# Tuning a minibinder against a RelE/ParE toxin

The target is a bacterial RelE/ParE family toxin from a type II toxin-antitoxin system.

Target sequence: MTYSVSIKQSAAKAIDKLPREDRLRIITAIDQLKINPIAGSVLKGEFSGLRRIRIGSYRVVYEVQEQKLVVLVVRIGHRREVYR

Starting binder: MEELKRIIKEIRENKNDPEKVIKLFKEFMREYDIEHKNEELEDLETIYDMFLHDGFTKRQLESFINIMEEAIQ

Here is the predicted structure of the unmutated complex.
Amino acid sequence: MTYSVSIKQSAAKAIDKLPREDRLRIITAIDQLKINPIAGSVLKGEFSGLRRIRIGSYRVVYEVQEQKLVVLVVRIGHRREVYR
Amino acid sequence: MEELKRIIKEIRENKNDPEKVIKLFKEFMREYDIEHKNEELEDLETIYDMFLHDGFTKRQLESFINIMEEAIQ
């Protein structure tokens, strides 16, 4: 059973802005979710409908829509280095 | 640890002021990163990023505050 991937427009724009090497790593990781949609950790609390996977300093936030067999990528996050 | 508890209290007191809440979340993340480097920080960073770009409903904000409180236990 294989899921399809859908990418929310805002996430797609974020991916397009990434350096080429990072973009390729993220696209590869997203594609692998077709086979293993539960690879990511479930977020806590009111956010538990979402999962995330870590790719270096980036995070891919996505939703598994089991009835549609769709992995919906909702956001690409980057670890902030300026919390000082 | 006292500073983190103070920041959470200020966030609860200012829930209706989104700009102040964002500033306080940044302070919390800065103070928490200094004292803790752990898996819980990654969850907090992910949720904070969603808040900055998408905003939170009232229920989501309360849930995030509770998650911050649990992280400092």
């Amino acid at each position: 059973m294989t899921y399809s991937v859908s990418i929310k427009q805002s996430a797609a724009k974020a991916i397009d802005k990434l350096p080429r090497e990072d973009r390729l790593r993220i696209i590869t990781a997203i594609d692998q979710l077709k086979i293993n949609p539960i690879a990511g950790s479930v977020l806590k609390g009111e956010f538990s409908g979402l999962r995330r996977i870590r790719i270096g300093s980036y995070r891919v936030v996505y939703e598994v829509q089991e009835q549609k067999l769709v992995v919906l990528v909702v956001r690409i996050g980057h670890r902030r280095e300026v919390y000082r | 640890m006292e500073e983190l508890k103070r920041i959470i209290k200020e966030i609860r007191e200012n829930k209706n002021d989104p700009e102040k809440v964002i500033k306080l979340f940044k302070e919390f993340m800065r103070e928490y990163d200094i004292e803790h480097k752990n898996e819980e920080l990654e969850d907090l960073e992910t949720i904070y990023d969603m808040f900055l770009h998408d905003g939170f409903t009232k229920r989501q904000l309360e849930s995030f505050i509770n998650i911050m409180e649990e992280a400092i236990q």

All structures here are modeled, and the changes in binding are predictions that no experiment has tested.

## 1. K37G and F56V

Both mutations fall in loops of the starting binder, our first reference. Lys37 lies near the like-charged target Arg79, and Phe56 rests against target Phe47.

Computed binding goes down, so the reference stays. The mutant has no reliable docked position. Losing an aromatic contact may outweigh any relief from charge repulsion, though glycine could also loosen its loop.

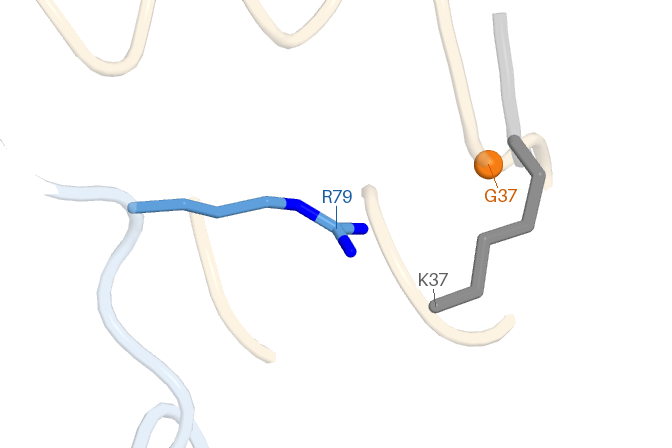
K37G, overlaid on the reference pose near target Arg79, with the old side chain gray, the new residue orange and the target blue. In every panel, a dashed line is a polar contact in that particular model; a bond that most other predictions lack is treated as absent in the text.

## 2. H53N

His53, in binder helix 3, lies against target Arg75 and hydrogen-bonds to it.

Computed binding is about unchanged, and the mutation is not kept. Asn53 still touches Arg75 but lacks the hydrogen bond, and binder Glu42 loses its salt bridge to target Arg59. Neither interaction appears decisive here.

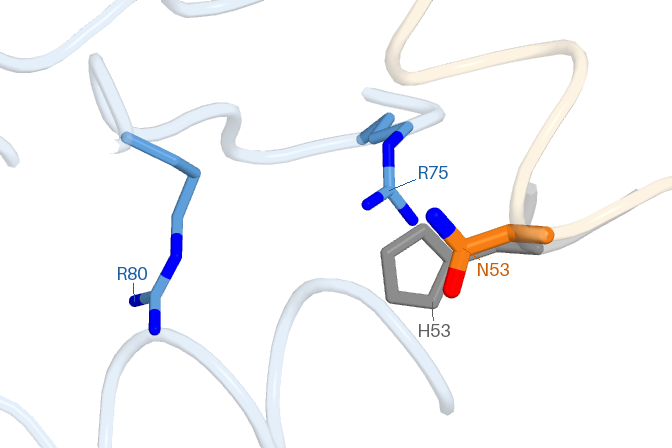
H53N beside target Arg75 and Arg80.

## 3. M29L

In binder helix 2, Met29 sits against the ring of target Tyr83.

Computed binding goes up sharply, making this mutant the reference. Leu29 touches the same tyrosine, but its surroundings rearrange. Binder Lys26 gains a hydrogen bond to the target's Arg84 backbone, and binder Glu45 gains one to Tyr83. Binder Tyr48 moves from Tyr83 to target Val82, while binder Asp33 loses its salt bridge to target Arg79. The shorter, less flexible leucine may seat the target's C-terminal tail better.

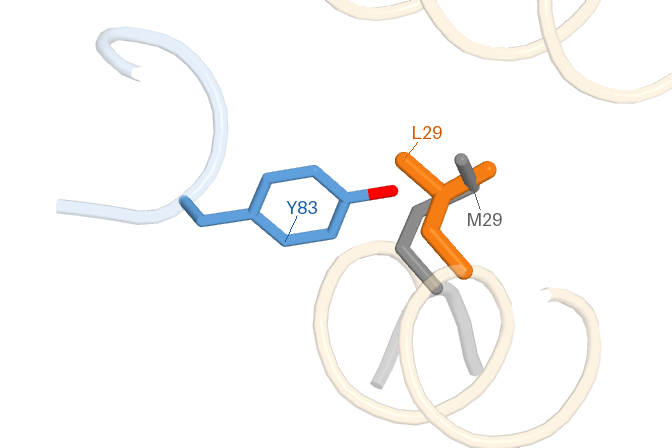
M29L next to target Tyr83.

## 4. Y48L, M50L and S63Y

In binder helix 3, Tyr48 touches target Val82, and Met50 touches target Phe47 and Leu50. In helix 4, Ser63 sits against target Glu46 and hydrogen-bonds to its backbone.

Together the mutations send computed binding far down, and all are dropped. No dependable complex emerges. Tyrosine may be too bulky for serine's close approach to the backbone, but the three effects cannot be separated.

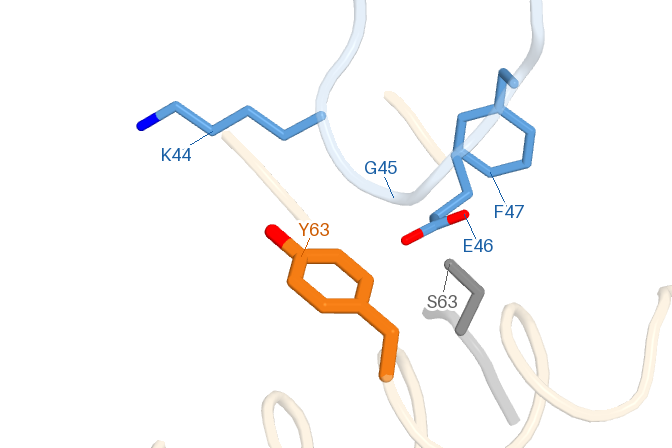
S63Y with target Lys44, Gly45, Glu46 and Phe47.

## 5. L29F and S63P

Binder Leu29 contacts target Tyr83, while binder Ser63 holds the backbone of target Glu46.

The reference stays, as computed binding goes down steeply and the mutant's placement is uncertain. Proline lacks serine's hydroxyl and tends to disrupt helices, and phenylalanine may crowd Tyr83. Either could be responsible.

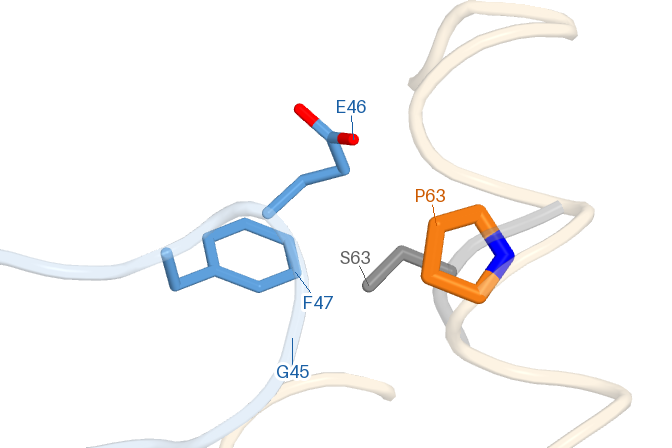
S63P near target Gly45, Glu46 and Phe47.

## 6. E39Y

Glu39, early in binder helix 3, only grazes target Arg52.

Computed binding goes down by a large margin, so glutamate remains. With no trustworthy model of the complex, contacts cannot explain the loss. Perhaps this arginine-rich surface attracts the acid from a distance, or has no room for a ring.

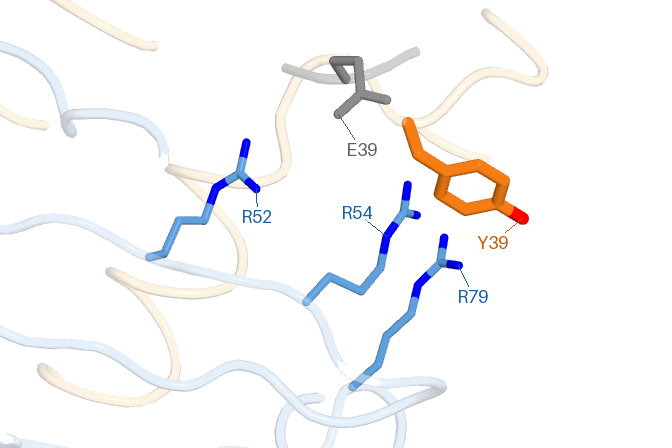
E39Y, overlaid on the reference pose, with target Arg52, Arg54 and Arg79.

## 7. E39D and L52I

Both residues make glancing contacts from binder helix 3: Glu39 with target Arg52, and Leu52 with target Val82.

Computed binding goes down and the pair is discarded. Neither replacement touches the target consistently, and binder Lys26 lets go of target Tyr83 and Arg84. Since charge and hydrophobicity are preserved, reach and shape probably matter.

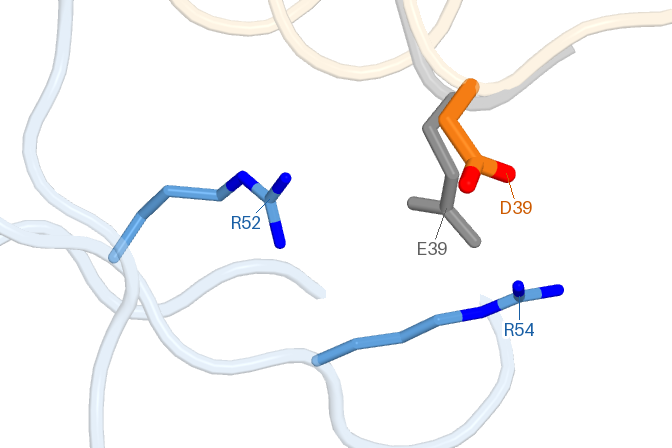
E39D beside target Arg52 and Arg54.

## 8. E42D and D43M

Glu42, in binder helix 3, forms salt bridges with target Arg52, Arg54 and Arg59. Its neighbor Asp43 also pairs with Arg52.

With both mutations, computed binding goes up, giving a new reference. Asp42 retains the bridges to target Arg52 and Arg59, while Met43 lies against target Leu43 and Lys44. Nonpolar contact may be worth more than a second acid on Arg52, although neither mutation is tested alone.

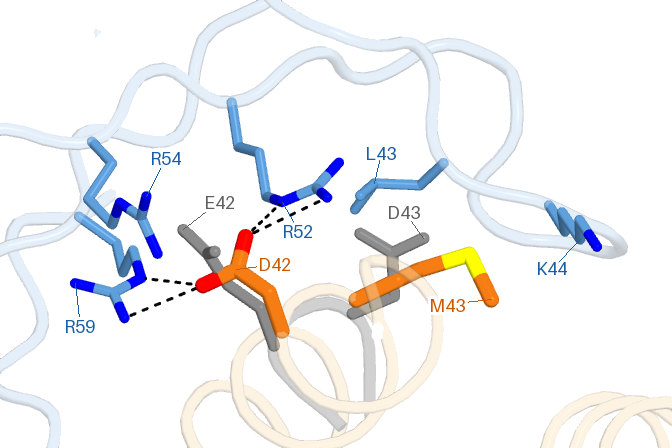
E42D and D43M among target Leu43, Lys44, Arg52, Arg54 and Arg59.

## 9. K26D and D42Q

Lys26, in binder helix 2, hydrogen-bonds to the target's Arg84 backbone. Binder Asp42 pairs with target Arg52 and Arg59.

This combination takes computed binding far down and is set aside. Asp26 finds a salt bridge to target Arg80, but neutral Gln42 only brushes the arginine cluster, and contacts with target Val82 and the Tyr83 backbone disappear. Removing the charge at 42 and disturbing the tail are both plausible costs.

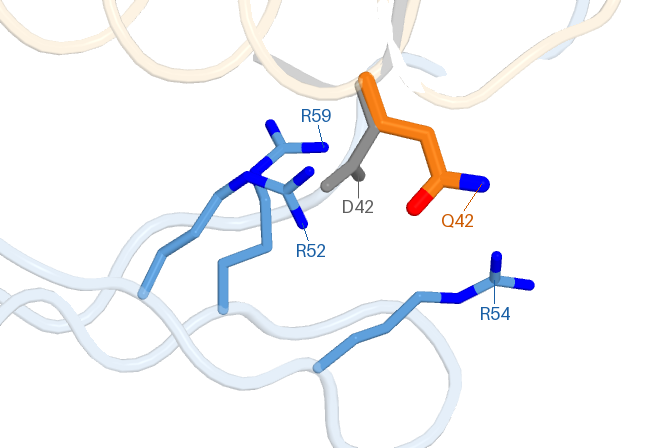
D42Q facing target Arg52, Arg54 and Arg59.

## 10. D54W and R59Y

Asp54, late in binder helix 3, just reaches target Lys8. The binder's own Arg59, in helix 4, forms a salt bridge with target Glu46.

Computed binding goes down heavily, leaving the reference in place. Trp54 meets target Val74 and Arg75, but Tyr59 hardly reaches Glu46, and binder Asp49 and Leu52 leave target Val82. The added bulk apparently cannot repay the lost charges and tail contacts.

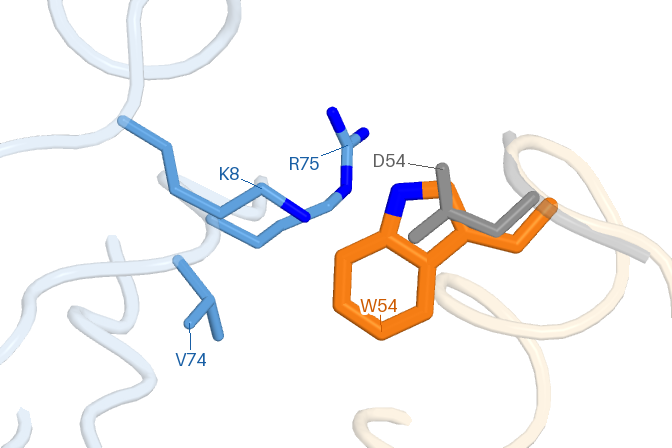
D54W with target Lys8, Val74 and Arg75.

## 11. E45D

From binder helix 3, Glu45 pairs with target Arg79 and hydrogen-bonds to target Tyr83.

Shortening it brings computed binding down, so Glu45 stays. Asp45 keeps the Tyr83 bond and bridges to target Arg59 and Arg80 instead. However, binder Lys26 and Arg30 lose their hydrogen bonds to the tail's backbone, and binder Tyr48 leaves target Val82. The shorter acid may draw the tail into a poorer position.

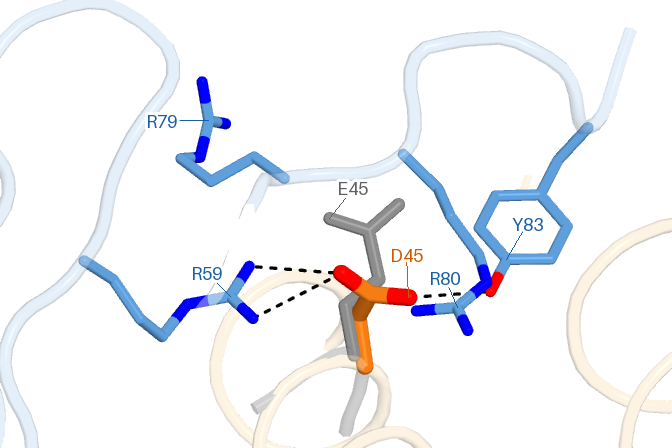
E45D among target Arg59, Arg79, Arg80 and Tyr83.

## 12. L52Q and H53E

Binder Leu52 now rests on target Val82, and binder His53 hydrogen-bonds to target Arg75.

Neither mutation is kept, because computed binding goes far down. Gln52 merely skims target Arg80, and Glu53 finds no lasting partner despite the nearby arginine. Binder Tyr48 and Asp49 also lose Val82, suggesting that the packing around this valine comes apart.

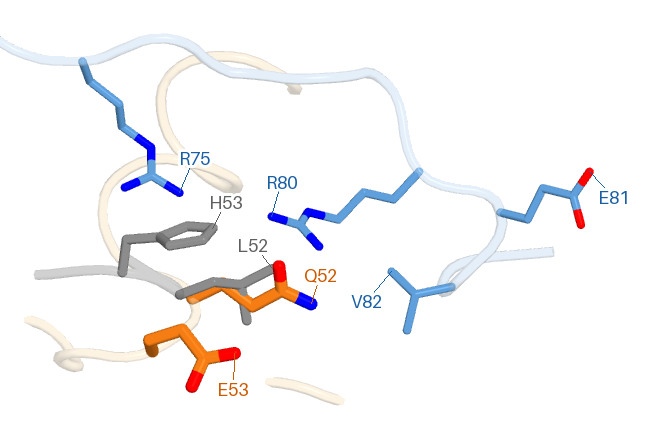
H53E and L52Q near target Arg75, Arg80, Glu81 and Val82.

## 13. D49E and L52I

Asp49, in binder helix 3, forms a salt bridge with target Arg75 and joins binder Leu52 against target Val82.

Computed binding goes down, and the reference holds. Glu49 loses the bridge and sits near target Glu81, a likely source of repulsion. Ile52 again makes no consistent contact, so its different branching may contribute too.

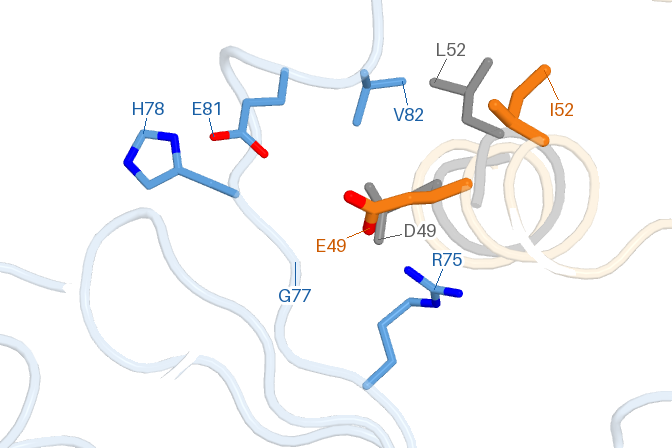
D49E and L52I with target Arg75, Gly77, His78, Glu81 and Val82.

## 14. L29M, R30K and E40D

Binder Leu29 and Arg30 both touch target Tyr83, with Arg30 also hydrogen-bonding to its backbone. Glu40, in binder helix 3, pairs with target Lys44.

The set is rejected as computed binding goes down. Met29 and Lys30 still touch Tyr83, but the backbone bond is gone and Asp40 scarcely reaches Lys44. Given mutant 3, the return to methionine is a likely contributor.

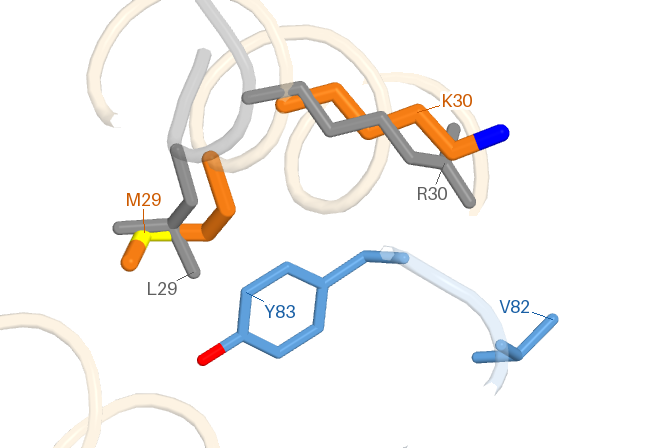
R30K and L29M beside target Val82 and Tyr83.

## 15. Y48F and M50L

Binder Tyr48 lies against target Val82, and binder Met50 against target Phe47 and Leu50.

Computed binding goes up, and both mutations join the reference. Phe48 keeps the Val82 contact, while the binder's new Leu50 touches target Arg75. Shedding a hydroxyl beside valine may help, as may leucine's compact shape. M50L also appears in mutant 4, which suggests that the loss there comes from its companions.

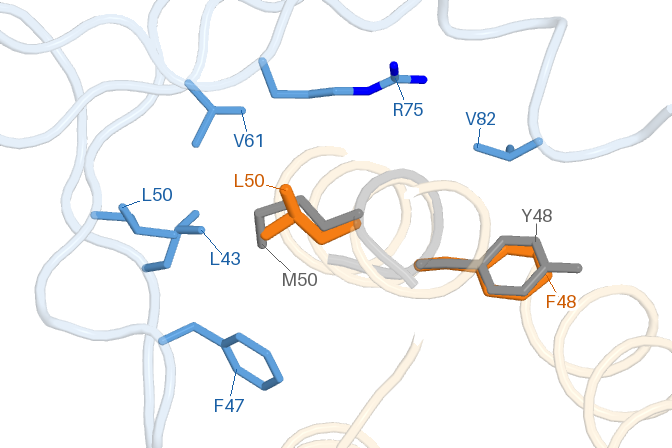
M50L and Y48F with target Leu43, Phe47, Leu50, Val61, Arg75 and Val82.

## 16. R30W and M43R

Binder Arg30 leans on target Tyr83, and binder Met43 covers target Leu43 and Lys44.

Here computed binding goes down sharply, and the mutant, which cannot be placed reliably, is dropped. Arg43 would bring positive charge close to target Lys44 and Arg52, while Trp30 might crowd the tail.

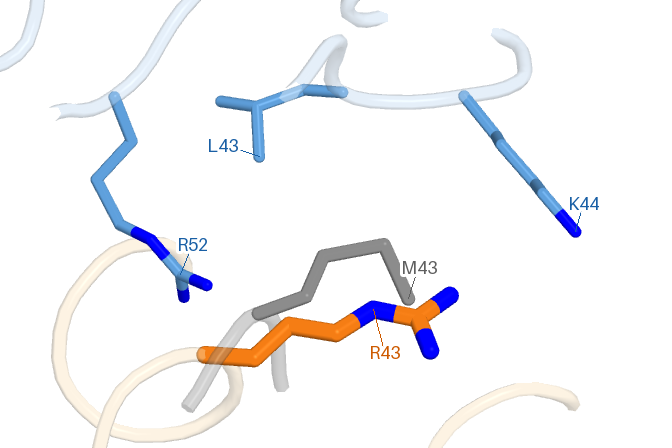
M43R near target Leu43, Lys44 and Arg52.

## 17. K26R, K37R and D42E

Binder Lys26 touches target Tyr83 and bonds to the Arg84 backbone, while loop residue Lys37 has no regular partner. Binder Asp42 pairs with target Arg52 and Arg59.

Although every charge is conserved, computed binding goes down and the reference stays. Arg26 bonds to the backbone of target Val82 instead, Glu42 trades Arg52 for target Arg54, and Arg37 remains unengaged. The longer side chains at 26 and 42 may fit less well.

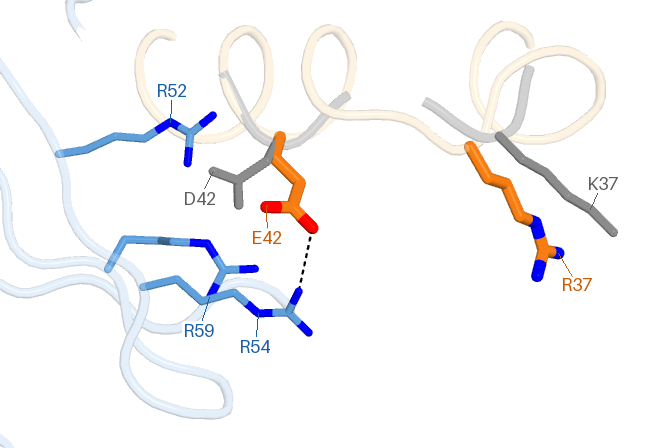
D42E and K37R with target Arg52, Arg54 and Arg59.

## 18. P18V, H36G and F51M

Pro18 lies in binder helix 2, His36 in the following loop and Phe51 in helix 3. None touches the target consistently.

Computed binding goes up, and all three mutations are kept. Met51 now meets target Phe47, while binder Phe56 and Ile67 leave that ring and binder Glu40 loses its bridge to target Lys44. This exchange does not clearly explain the gain, and Val18 or Gly36 could act through the binder's fold.

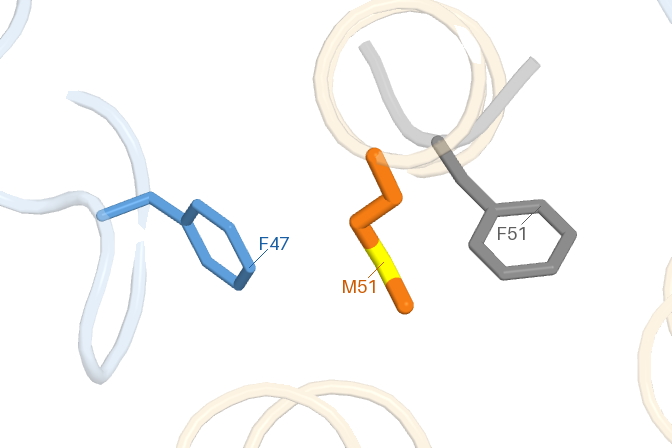
F51M beside target Phe47.

## What this target wants from a binder

Mutant 18 is the best design overall, with a confidently modeled interface and computed binding far above the start. It carries P18V, M29L, H36G, E42D, D43M, Y48F, M50L and F51M.

Final binder: MEELKRIIKEIRENKNDVEKVIKLFKEFLREYDIEGKNEELDMLETIFDLMLHDGFTKRQLESFINIMEEAIQ

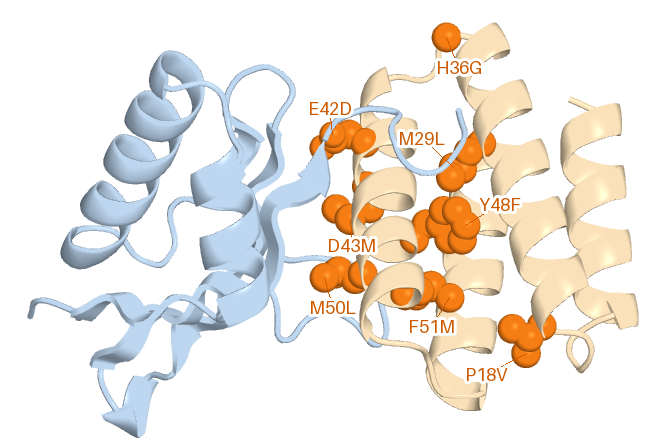
The final complex, with the target pale blue, the binder pale orange and side chains that differ from the start as orange spheres.

The predictions favor a close fit around the target's tail. Target Tyr83 is held by binder Leu29, the clearest single improvement, with hydrogen bonds from binder Arg30, Asp33 and Glu45. Target Val82 suits nonpolar neighbors such as binder Phe48 and Leu52.

They also favor acids of suitable length opposite the target's arginines: glutamate at binder positions 39 and 45, and aspartate at 42 and 49. Binder Asp42 engages target Arg52, Arg54 and Arg59, while binder Asp49 pairs with target Arg75.

Hydrophobic side chains are preferred at binder positions 43, 47, 50 and 51, covering target Leu43, Phe47 and Val61. Beside them, the binder's small, polar Ser63 bonds to the backbone of target Glu46.

The predictions argue against removing the acids at binder positions 39 and 42, or introducing positive charge at 43, a polar or beta-branched residue at 52, or a ring at 63. Most of these warnings come from combined mutations and remain tentative. Even a conservative swap or a new salt bridge can accompany lower computed binding, often when the hold on the target's tail loosens.